Researcher: A phenylalanine near the target's N-terminus sits against a tyrosine of our nanobody. The target is a DUF924 domain-containing protein from Saccharospirillaceae.

Target sequence: MTPWQSILDFWFGDQEPPEPAFRKRWFRGGAEVDQQISERFGELHQRAVDGELDAWLSHPHGRLALILLIDQFSRNLYRGQAEAFAWDHRAQQWTLEALDGEHYPALAASGRMFCLMPLMHAEDLALHDRLADAIEQLCTDFPEQQDFLDGLRTSAIEHRDIIVRFGRYPHRNAAVGRTNTDEEVAYLAGDAARFGQ

Starting nanobody: QVQLQESGGGLVQPGGSLRLSCAASGSTIKAFSTGWYRQDPGKGRELVALIYNSGSTIYAGSVKGRFTISRDNAKNTVYLEMSSLKPEDTAVYYCNALLQRGSYKFEEFWGQGTQVTVSS

Here is the predicted structure of the unmutated complex.
């Protein structure tokens, strides 16, 4: 068993598309999923943060698992805290390396989606443009999964619109100690998207 | 059950060459990747080279340009051609195969290892 198999088992199971229970976990996880991630992967996450798992980057699925640990599981472990975002730049770099090389094409559709998520989470319009291009190619490459991928495309547009408007995610300001602008105050007083944060 | 058998290790002078072989036996299945790791005493195994099912290859930076991985599908064997060997290449070399059992399910196999010693 590869050292990252437990992460793939937890997040995807063994088939593509993953069973519905896995997709429910991704979008509707809540405190129960946060607790499961903390109990099963909290120590492994700390090792990833410390750079001890960087050897995993030599395999496409090891890279995917490391991206999940840093991009996705940081958000489960540190919900509402600055640490949820503290290592995003590393995951963004790992995603760009996968896109520029052979690791991204080796992944199945759901794996590609999570490999791309660091770009969606970036407070950087150029990375959102890279994401939009990658999502269009993903939709072309997997036409049989269009219902699933249409949801991803819609979400990417919504996220990009926020970055176009504010240059950043206003919902993160409190957690990271940033002062809201007046426009952000008005936005947050309405039905602002918080993306599970 | 897949078994991996390495051969070709030994003692060689600096600047010399060796060819390692990894022969697979047992159930024939398409490996996602096959390759070589090496280990110094008291340390973890480090990647040396991999060849993917596609034929694409990757190398550790420390061996790039000196080592070449290749595959002979008819013999179910992966080779590591090592040239310009240095004392720091001294290690036990392990064959590794990663077999895909599902879209996200992998099974890993290791050989027993073969010693490479580069010494004047």
């Amino acid at each position: 068993m590869t050292p990252w198999q437990s992460i793939l088992d937890f997040w995807f199971g063994d088939q593509e598309p993953p069973e519905p229970a896995f997709r429910k976990r991704w979008f509707r996880g809540g405190a129960e999923v946060d607790q499961q991630i903390s109990e099963r992967f909290g120590e492994l996450h700390q090792r990833a943060v410390d750079g001890e798992l960087d050897a995993w980057l030599s395999h496409p699925h090891g890279r995917l698992a490391l991206i999940l640990l840093i991009d996705q599981f940081s958000r489960n472990l540190y919900r509402g805290q600055a640490e949820a975002f503290a290592w995003d730049h590393r995951a963004q770099q790992w995603t760009l390396e996968a896109l520029d090389g052979e690791h991204y094409p080796a992944l199945a559709a759901s794996g590609r989606m999570f490999c791309l998520m660091p770009l969606m989470h970036a407070e950087d319009l150029a990375l959102h443009d890279r994401l939009a291009d990658a999502i269009e190619q993903l939709c072309t490459d997997f036409p049989e999964q269009q219902d699933f991928l249409d949801g991803l495309r819609t979400s990417a547009i919504e996220h990009r619109d926020i970055i176009v408007r504010f240059g950043r995610y206003p919902h993160r300001n409190a957690a990271v100690g940033r002062t809201n602008t007046d426009e952000e105050v008005a936005y947050l007083a309405g039905d602002a998207a918080r993306f599970g944060q | 059950q897949v078994q991996l058998q390495e051969s070709g290790g030994g003692l060689v002078q600096p600047g010399g060459s060796l060819r390692l072989s990894c022969a697979a036996s047992g159930s024939t299945i398409k490996a996602f990747s096959t390759g070589w790791y090496r280990q110094d005493p008291g340390k973890g195994r480090e990647l040396v080279a991999l060849i993917y099912n596609s034929g694409s290859t990757i190398y550790a930076g420390s061996v790039k340009g000196r080592f070449t991985i290749s595959r002979d599908n008819a013999k179910n064997t992966v080779y590591l051609e090592m040239s310009s060997l240095k004392p720091e290449d001294t290690a036990v070399y392990y064959c590794n195969a990663l077999l895909q059992r599902g879209s996200y399910k992998f099974e890993e196999f290791w050989g027993q290892g073969t010693q490479v010693t580069v010494s004047s």

How does the binder sit?

Modeller: These structures and outcomes come from evaluating computer-built interfaces, so binding effects are predictions rather than measurements. Numbering is sequential along each chain. The binder's CDR3 lies along the target's N-terminal stretch, including that phenylalanine, Phe12, while CDR2 meets its Ser58, Pro60 and Glu102. Each mutant is compared with the template, the best design so far.

Researcher: Take the binder's CDR3 substitutions glycine 102 to tyrosine and glutamate 108 to tyrosine. The glycine grazes the target's Asp14, and the glutamate rests on Met1 and Thr2.

Modeller: The mutant scores far below the template, with no reliable pose. Either ring may crowd the loop.

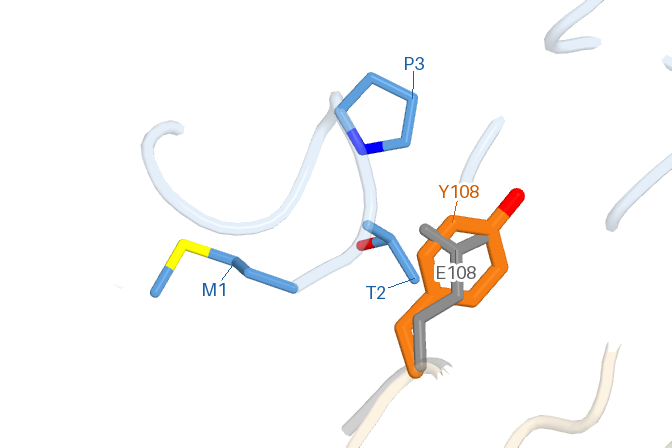
Glutamate 108 to tyrosine, overlaid on the template's pose near Met1 and Thr2, with the old side chain gray, the new orange and target residues blue. In every panel, a dashed line is a polar contact in that particular model; some don't hold up in repeat predictions, and the text doesn't count them.

Researcher: What about isoleucine 58 to asparagine with tyrosine 104 to histidine? The CDR2 isoleucine touches the target's Ser58. The CDR3 tyrosine contacts its Phe12 and Gln15 and hydrogen-bonds to Gln5, Glu16 and Gly111.

Modeller: The modelled interaction gets much weaker, and the placement is uncertain. Both substitutions give up nonpolar surface, which could explain it.

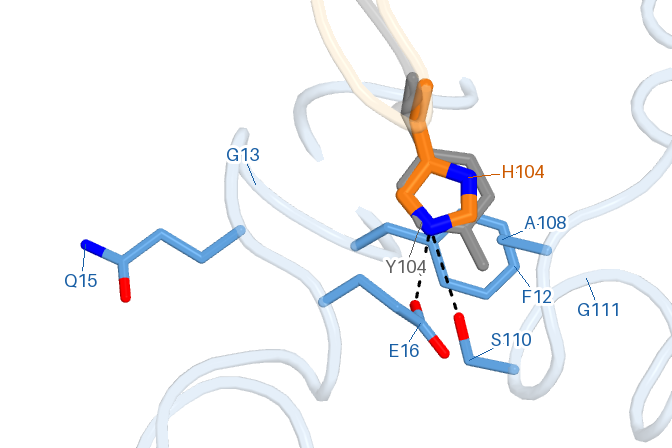
Tyrosine 104 to histidine, near the target's Phe12, Glu16 and Gly111.

Researcher: Consider tyrosine 52 to methionine, isoleucine 58 to tyrosine and glutamine 100 to lysine. Tyr52, in CDR2, touches the target's Pro60 and hydrogen-bonds to the Ser58 backbone. Ile58 touches that serine too, while Gln100, in CDR3, has no lasting partner.

Modeller: This scores far above the template and replaces it. Met52 trades the hydrogen bond for packing against both His59 and Pro60, Tyr58 covers the serine, and Lys100 brushes Ala106. The binder's Leu98 and Phe106 now reach the target's Trp4, though Phe106 leaves Leu8. Better nonpolar fit is plausible, but no single substitution can take the credit.

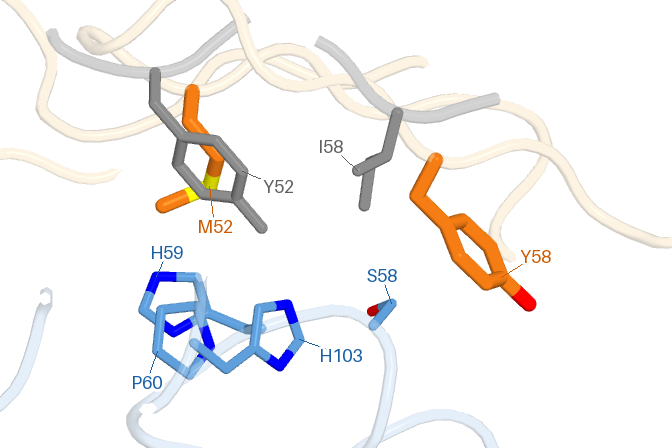
Tyrosine 52 to methionine and isoleucine 58 to tyrosine, beside the target's Ser58, His59 and Pro60.

Researcher: And serine 54 to arginine with lysine 105 to glycine? The CDR2 serine skims the target's Glu102, and the CDR3 lysine forms a salt bridge with Asp9.

Modeller: It falls far below the template and has no convincing pose. Glycine removes the charge pair and may loosen the loop, though the arginine could also be responsible.

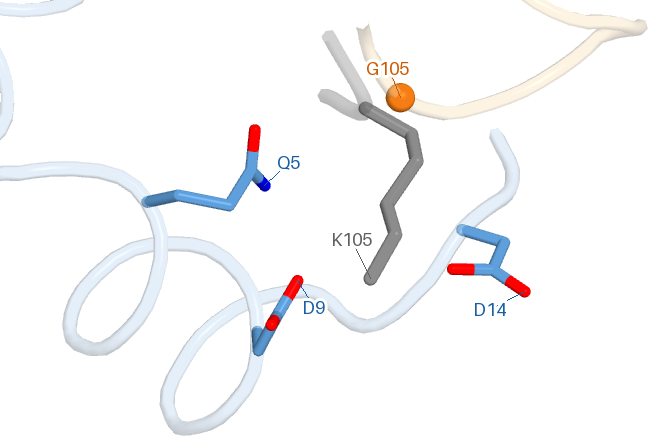
Lysine 105 to glycine, overlaid on the template's pose near the target's Asp9 and Asp14.

Researcher: How about glycine 102 to threonine and serine 103 to arginine? Both meet the target's Asp14, the glycine faintly and the serine through a backbone-to-backbone hydrogen bond.

Modeller: The modelled interaction weakens sharply, leaving no dependable pose. Arginine might seem suited to acidic neighbours, but this turn may lack room for it or need glycine's flexibility.

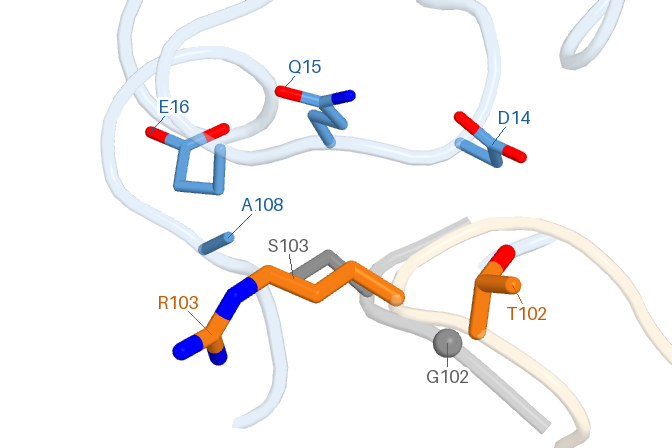
Serine 103 to arginine and glycine 102 to threonine, near the target's Asp14 and Glu16.

Researcher: Suppose we combine serine 54 to aspartate, tyrosine 104 to phenylalanine and lysine 105 to aspartate. The originals meet the target's Glu102, the Phe12 and Gly111 patch, and Asp9, respectively.

Modeller: That scores far below the template, and its placement is unresolved. Both new aspartates would face acidic residues, so repulsion is a reasonable guess. Tyrosine's hydroxyl also disappears.

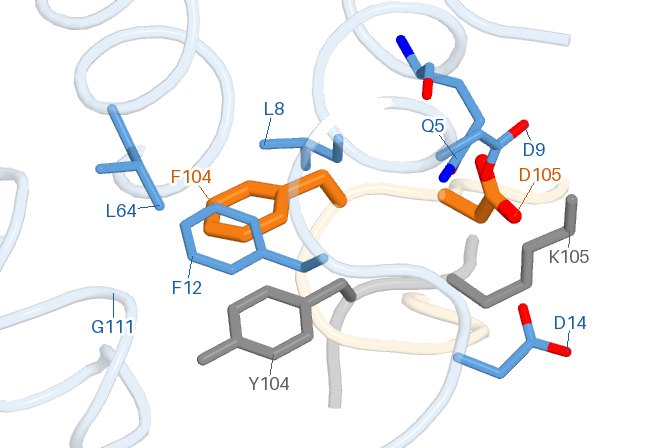
Tyrosine 104 to phenylalanine and lysine 105 to aspartate, overlaid on the template's pose near the target's Asp9 and Phe12.

Researcher: What of serine 33 to proline and glutamate 108 to serine? Ser33, in CDR1, just reaches the target's His59, and Glu108 lies against Met1 and Thr2.

Modeller: The modelled interaction gets weaker. Pro33 still only brushes His59, and Ser108 hardly reaches the target's N-terminus. The binder's Phe32 loses His59 and His61, although its Ser103 gains a backbone hydrogen bond to His61. Shorter reach at 108 or a stiffened CDR1 could account for the decline.

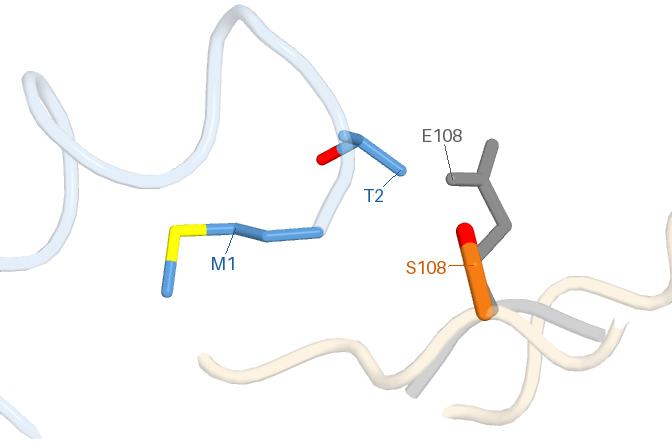
Glutamate 108 to serine, beside the target's Met1 and Thr2.

Researcher: Take lysine 100 to leucine, tyrosine 104 to serine and phenylalanine 106 to threonine, all in CDR3. The lysine grazes the target's Ala106, the tyrosine covers Phe12 and Gly111, and the phenylalanine contacts Trp4, His59 and His61.

Modeller: It lands far below the template, without a credible pose. Two small polar side chains probably cannot fill the space the rings occupied, and the lysine's loss may contribute.

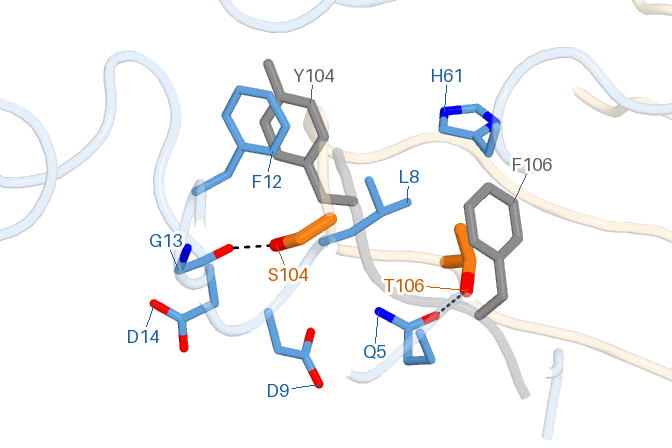
Tyrosine 104 to serine and phenylalanine 106 to threonine, near the target's Leu8, Phe12 and His61.

Researcher: And leucine 50 to glutamate alone? This CDR2 leucine presses against the target's Ser58.

Modeller: The modelled interaction is much weaker, and no pose is trustworthy. A charge probably sheds water here without finding a compensating partner.

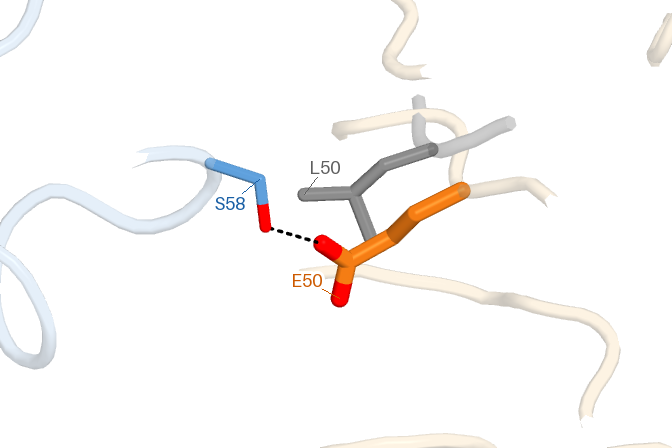
Leucine 50 to glutamate, beside the target's Ser58.

Researcher: How do serine 103 to phenylalanine and glutamate 108 to leucine fare? The serine's backbone pairs with the target's Asp14, and the glutamate touches Met1 and Thr2.

Modeller: They score far below the template, with no settled pose. The ring may be too bulky, or leucine may suit the polar chain end poorly.

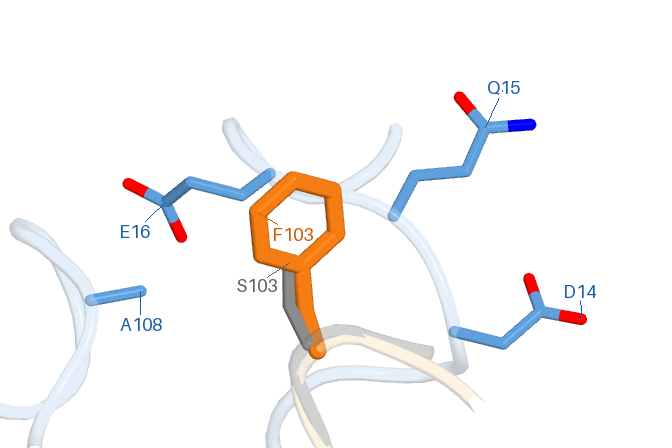
Serine 103 to phenylalanine, near the target's Asp14 and Glu16.

Researcher: Consider alanine 31 to arginine with serine 103 to valine. The CDR1 alanine has no stable target contact, and the serine has that backbone bond to Asp14.

Modeller: The modelled interaction gets stronger, making this the template. Arg31 finds no lasting partner, while Val103 keeps a backbone bond to Asp14 and packs against Glu16. The binder's Tyr104 leaves Gln15 but gains Leu8, His61 and a hydrogen bond to Ser110, and its Phe32 loses both histidines. Valine may steady the turn, though arginine could help through overall charge.

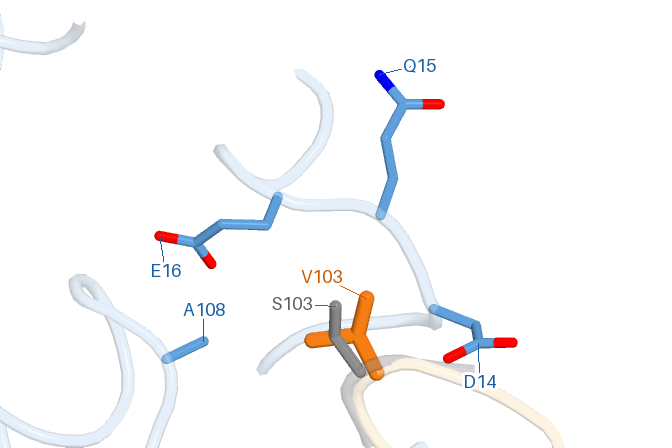
Serine 103 to valine, near the target's Asp14 and Glu16.

Researcher: What about methionine 52 to leucine? The methionine lies against the target's His59 and Pro60.

Modeller: The mutant scores above the template and takes its place. Leucine keeps the same partners, and the binder's Tyr104 loses Leu8, so contacts don't explain the gain. Perhaps a less flexible side chain costs less to hold still.

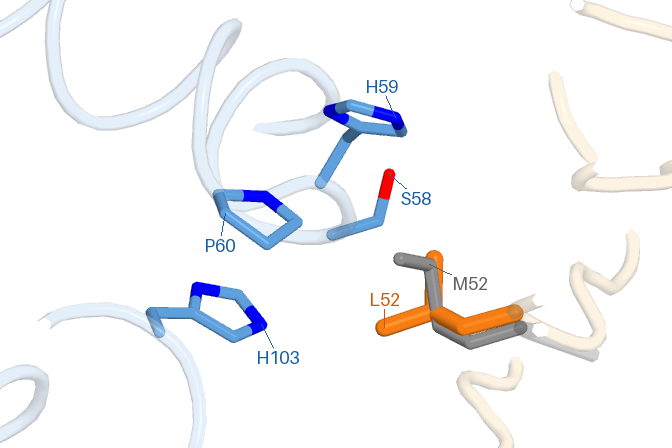
Methionine 52 to leucine, beside the target's His59 and Pro60.

Researcher: And tyrosine 104 to phenylalanine by itself? The tyrosine touches the target's Phe12, His61 and Gly111, hydrogen-bonds to Ser110 and Gly111, and uses its backbone to bond with Gln5 and Asp14.

Modeller: It scores about level with the template, which stays. Phenylalanine retains Phe12, Gly111 packing and the bonds to Gln5 and Asp14, while losing the rest. The hydroxyl seems dispensable, which points to the aspartates in the earlier triple mutant, although that used a different template.

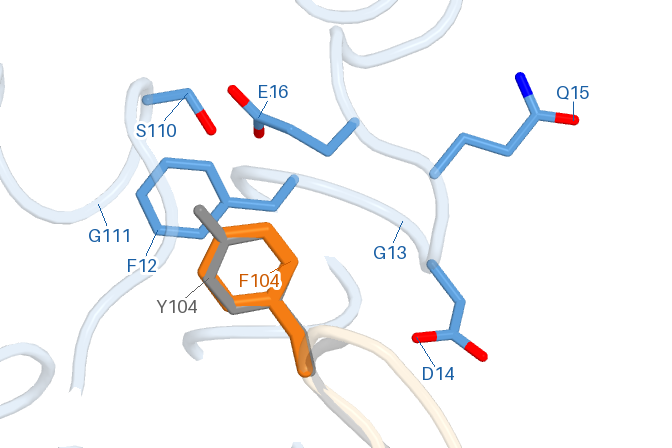
Tyrosine 104 to phenylalanine, near the target's Phe12, Ser110 and Gly111.

Researcher: How about valine 103 to isoleucine? Valine rests on the target's Glu16, and its backbone bonds to Asp14.

Modeller: The modelled interaction is essentially unchanged, so the template keeps valine. Isoleucine preserves both contacts and adds Gln15, while the binder's Tyr104 regains Leu8. Either branched side chain apparently fits.

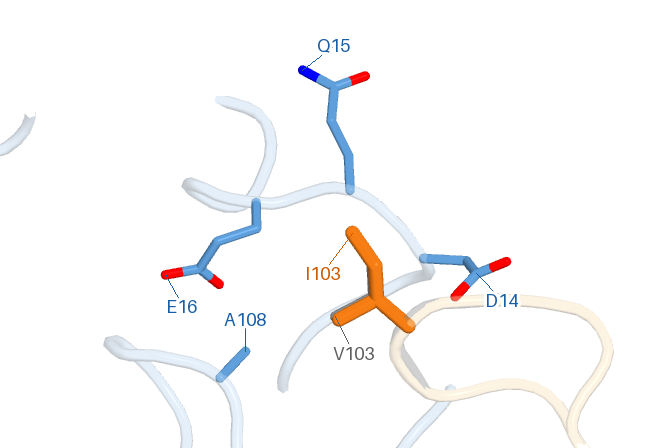
Valine 103 to isoleucine, near the target's Asp14, Gln15 and Glu16.

Researcher: Take lysine 100 to asparagine. The lysine only brushes the target's His61 and Ala106.

Modeller: That scores far below the template. Asn100 has no lasting partner. The binder's Val103 and Tyr104 lose their backbone bonds to Asp14, and its framework Leu47 leaves Ala55, although Tyr104 gains a hydrogen bond to Glu16. Lysine may support the loop's shape or complement the acidic surface from a distance.

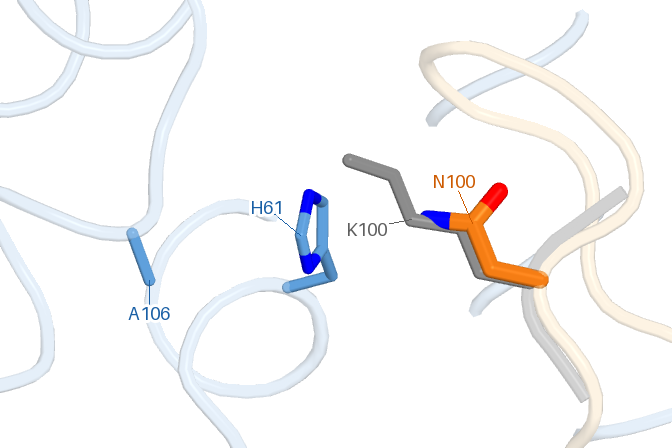
Lysine 100 to asparagine, near the target's His61 and Ala106.

Researcher: What about serine 56 to tyrosine, tyrosine 58 to phenylalanine and valine 103 to tyrosine? Ser56, in CDR2, hydrogen-bonds to the target's Glu102, Tyr58 covers its Ser58, and Val103 meets Asp14 and Glu16.

Modeller: The modelled interaction weakens. Tyr56 swaps the hydrogen bond for contact with the target's His103, and Phe58 stays on the serine. Tyr103 touches Gln15, Glu16 and Ala108 but loses the Asp14 bond. The binder's Tyr104 loses Asp14, His61 and Ser110 while bonding to Glu16. The added packing probably fails to repay the lost hydrogen bonds.

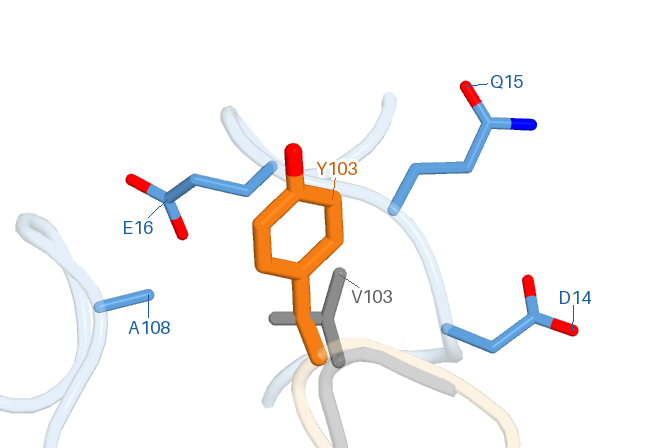
Valine 103 to tyrosine, near the target's Asp14, Glu16 and Ala108.

Researcher: Which design comes out best?

Modeller: The methionine 52 to leucine mutant, which scores far above the start and has a confidently predicted interface. It carries Arg31, Leu52, Tyr58, Lys100 and Val103.

Final sequence: QVQLQESGGGLVQPGGSLRLSCAASGSTIKRFSTGWYRQDPGKGRELVALILNSGSTYYAGSVKGRFTISRDNAKNTVYLEMSSLKPEDTAVYYCNALLKRGVYKFEEFWGQGTQVTVSS

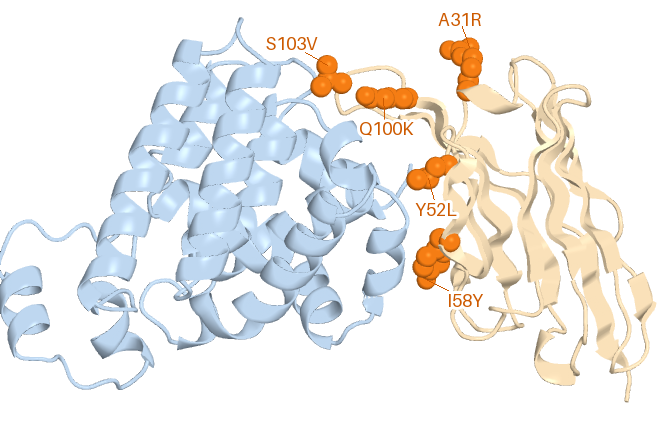
The final complex, with the target pale blue, the binder pale orange and side chains that differ from the start as orange spheres.

Researcher: So what does this target want from a binder?

Modeller: In CDR3, the predictions favor tyrosine or phenylalanine at 104 against the target's Phe12, and valine or isoleucine at 103, with backbone bonds to Asp14. Lysine at 100 matters despite its light contact. The best design also keeps Lys105 opposite Asp9, Phe106 against Trp4 and the histidines, and Glu108 at the target's N-terminus, though these change only in combinations.

In CDR2, they favor leucines at 50 and 52 over the target's Ser58 to Pro60, with Tyr58 alongside and Ser54 and Ser56 hydrogen-bonding to Glu102. They argue against glutamate at 50 and asparagine at 100. Less certainly, they disfavor acids facing Asp9 or Glu102, replacing the binder's Gly102, bulky side chains at 103 and shrinking the rings at 104 and 106.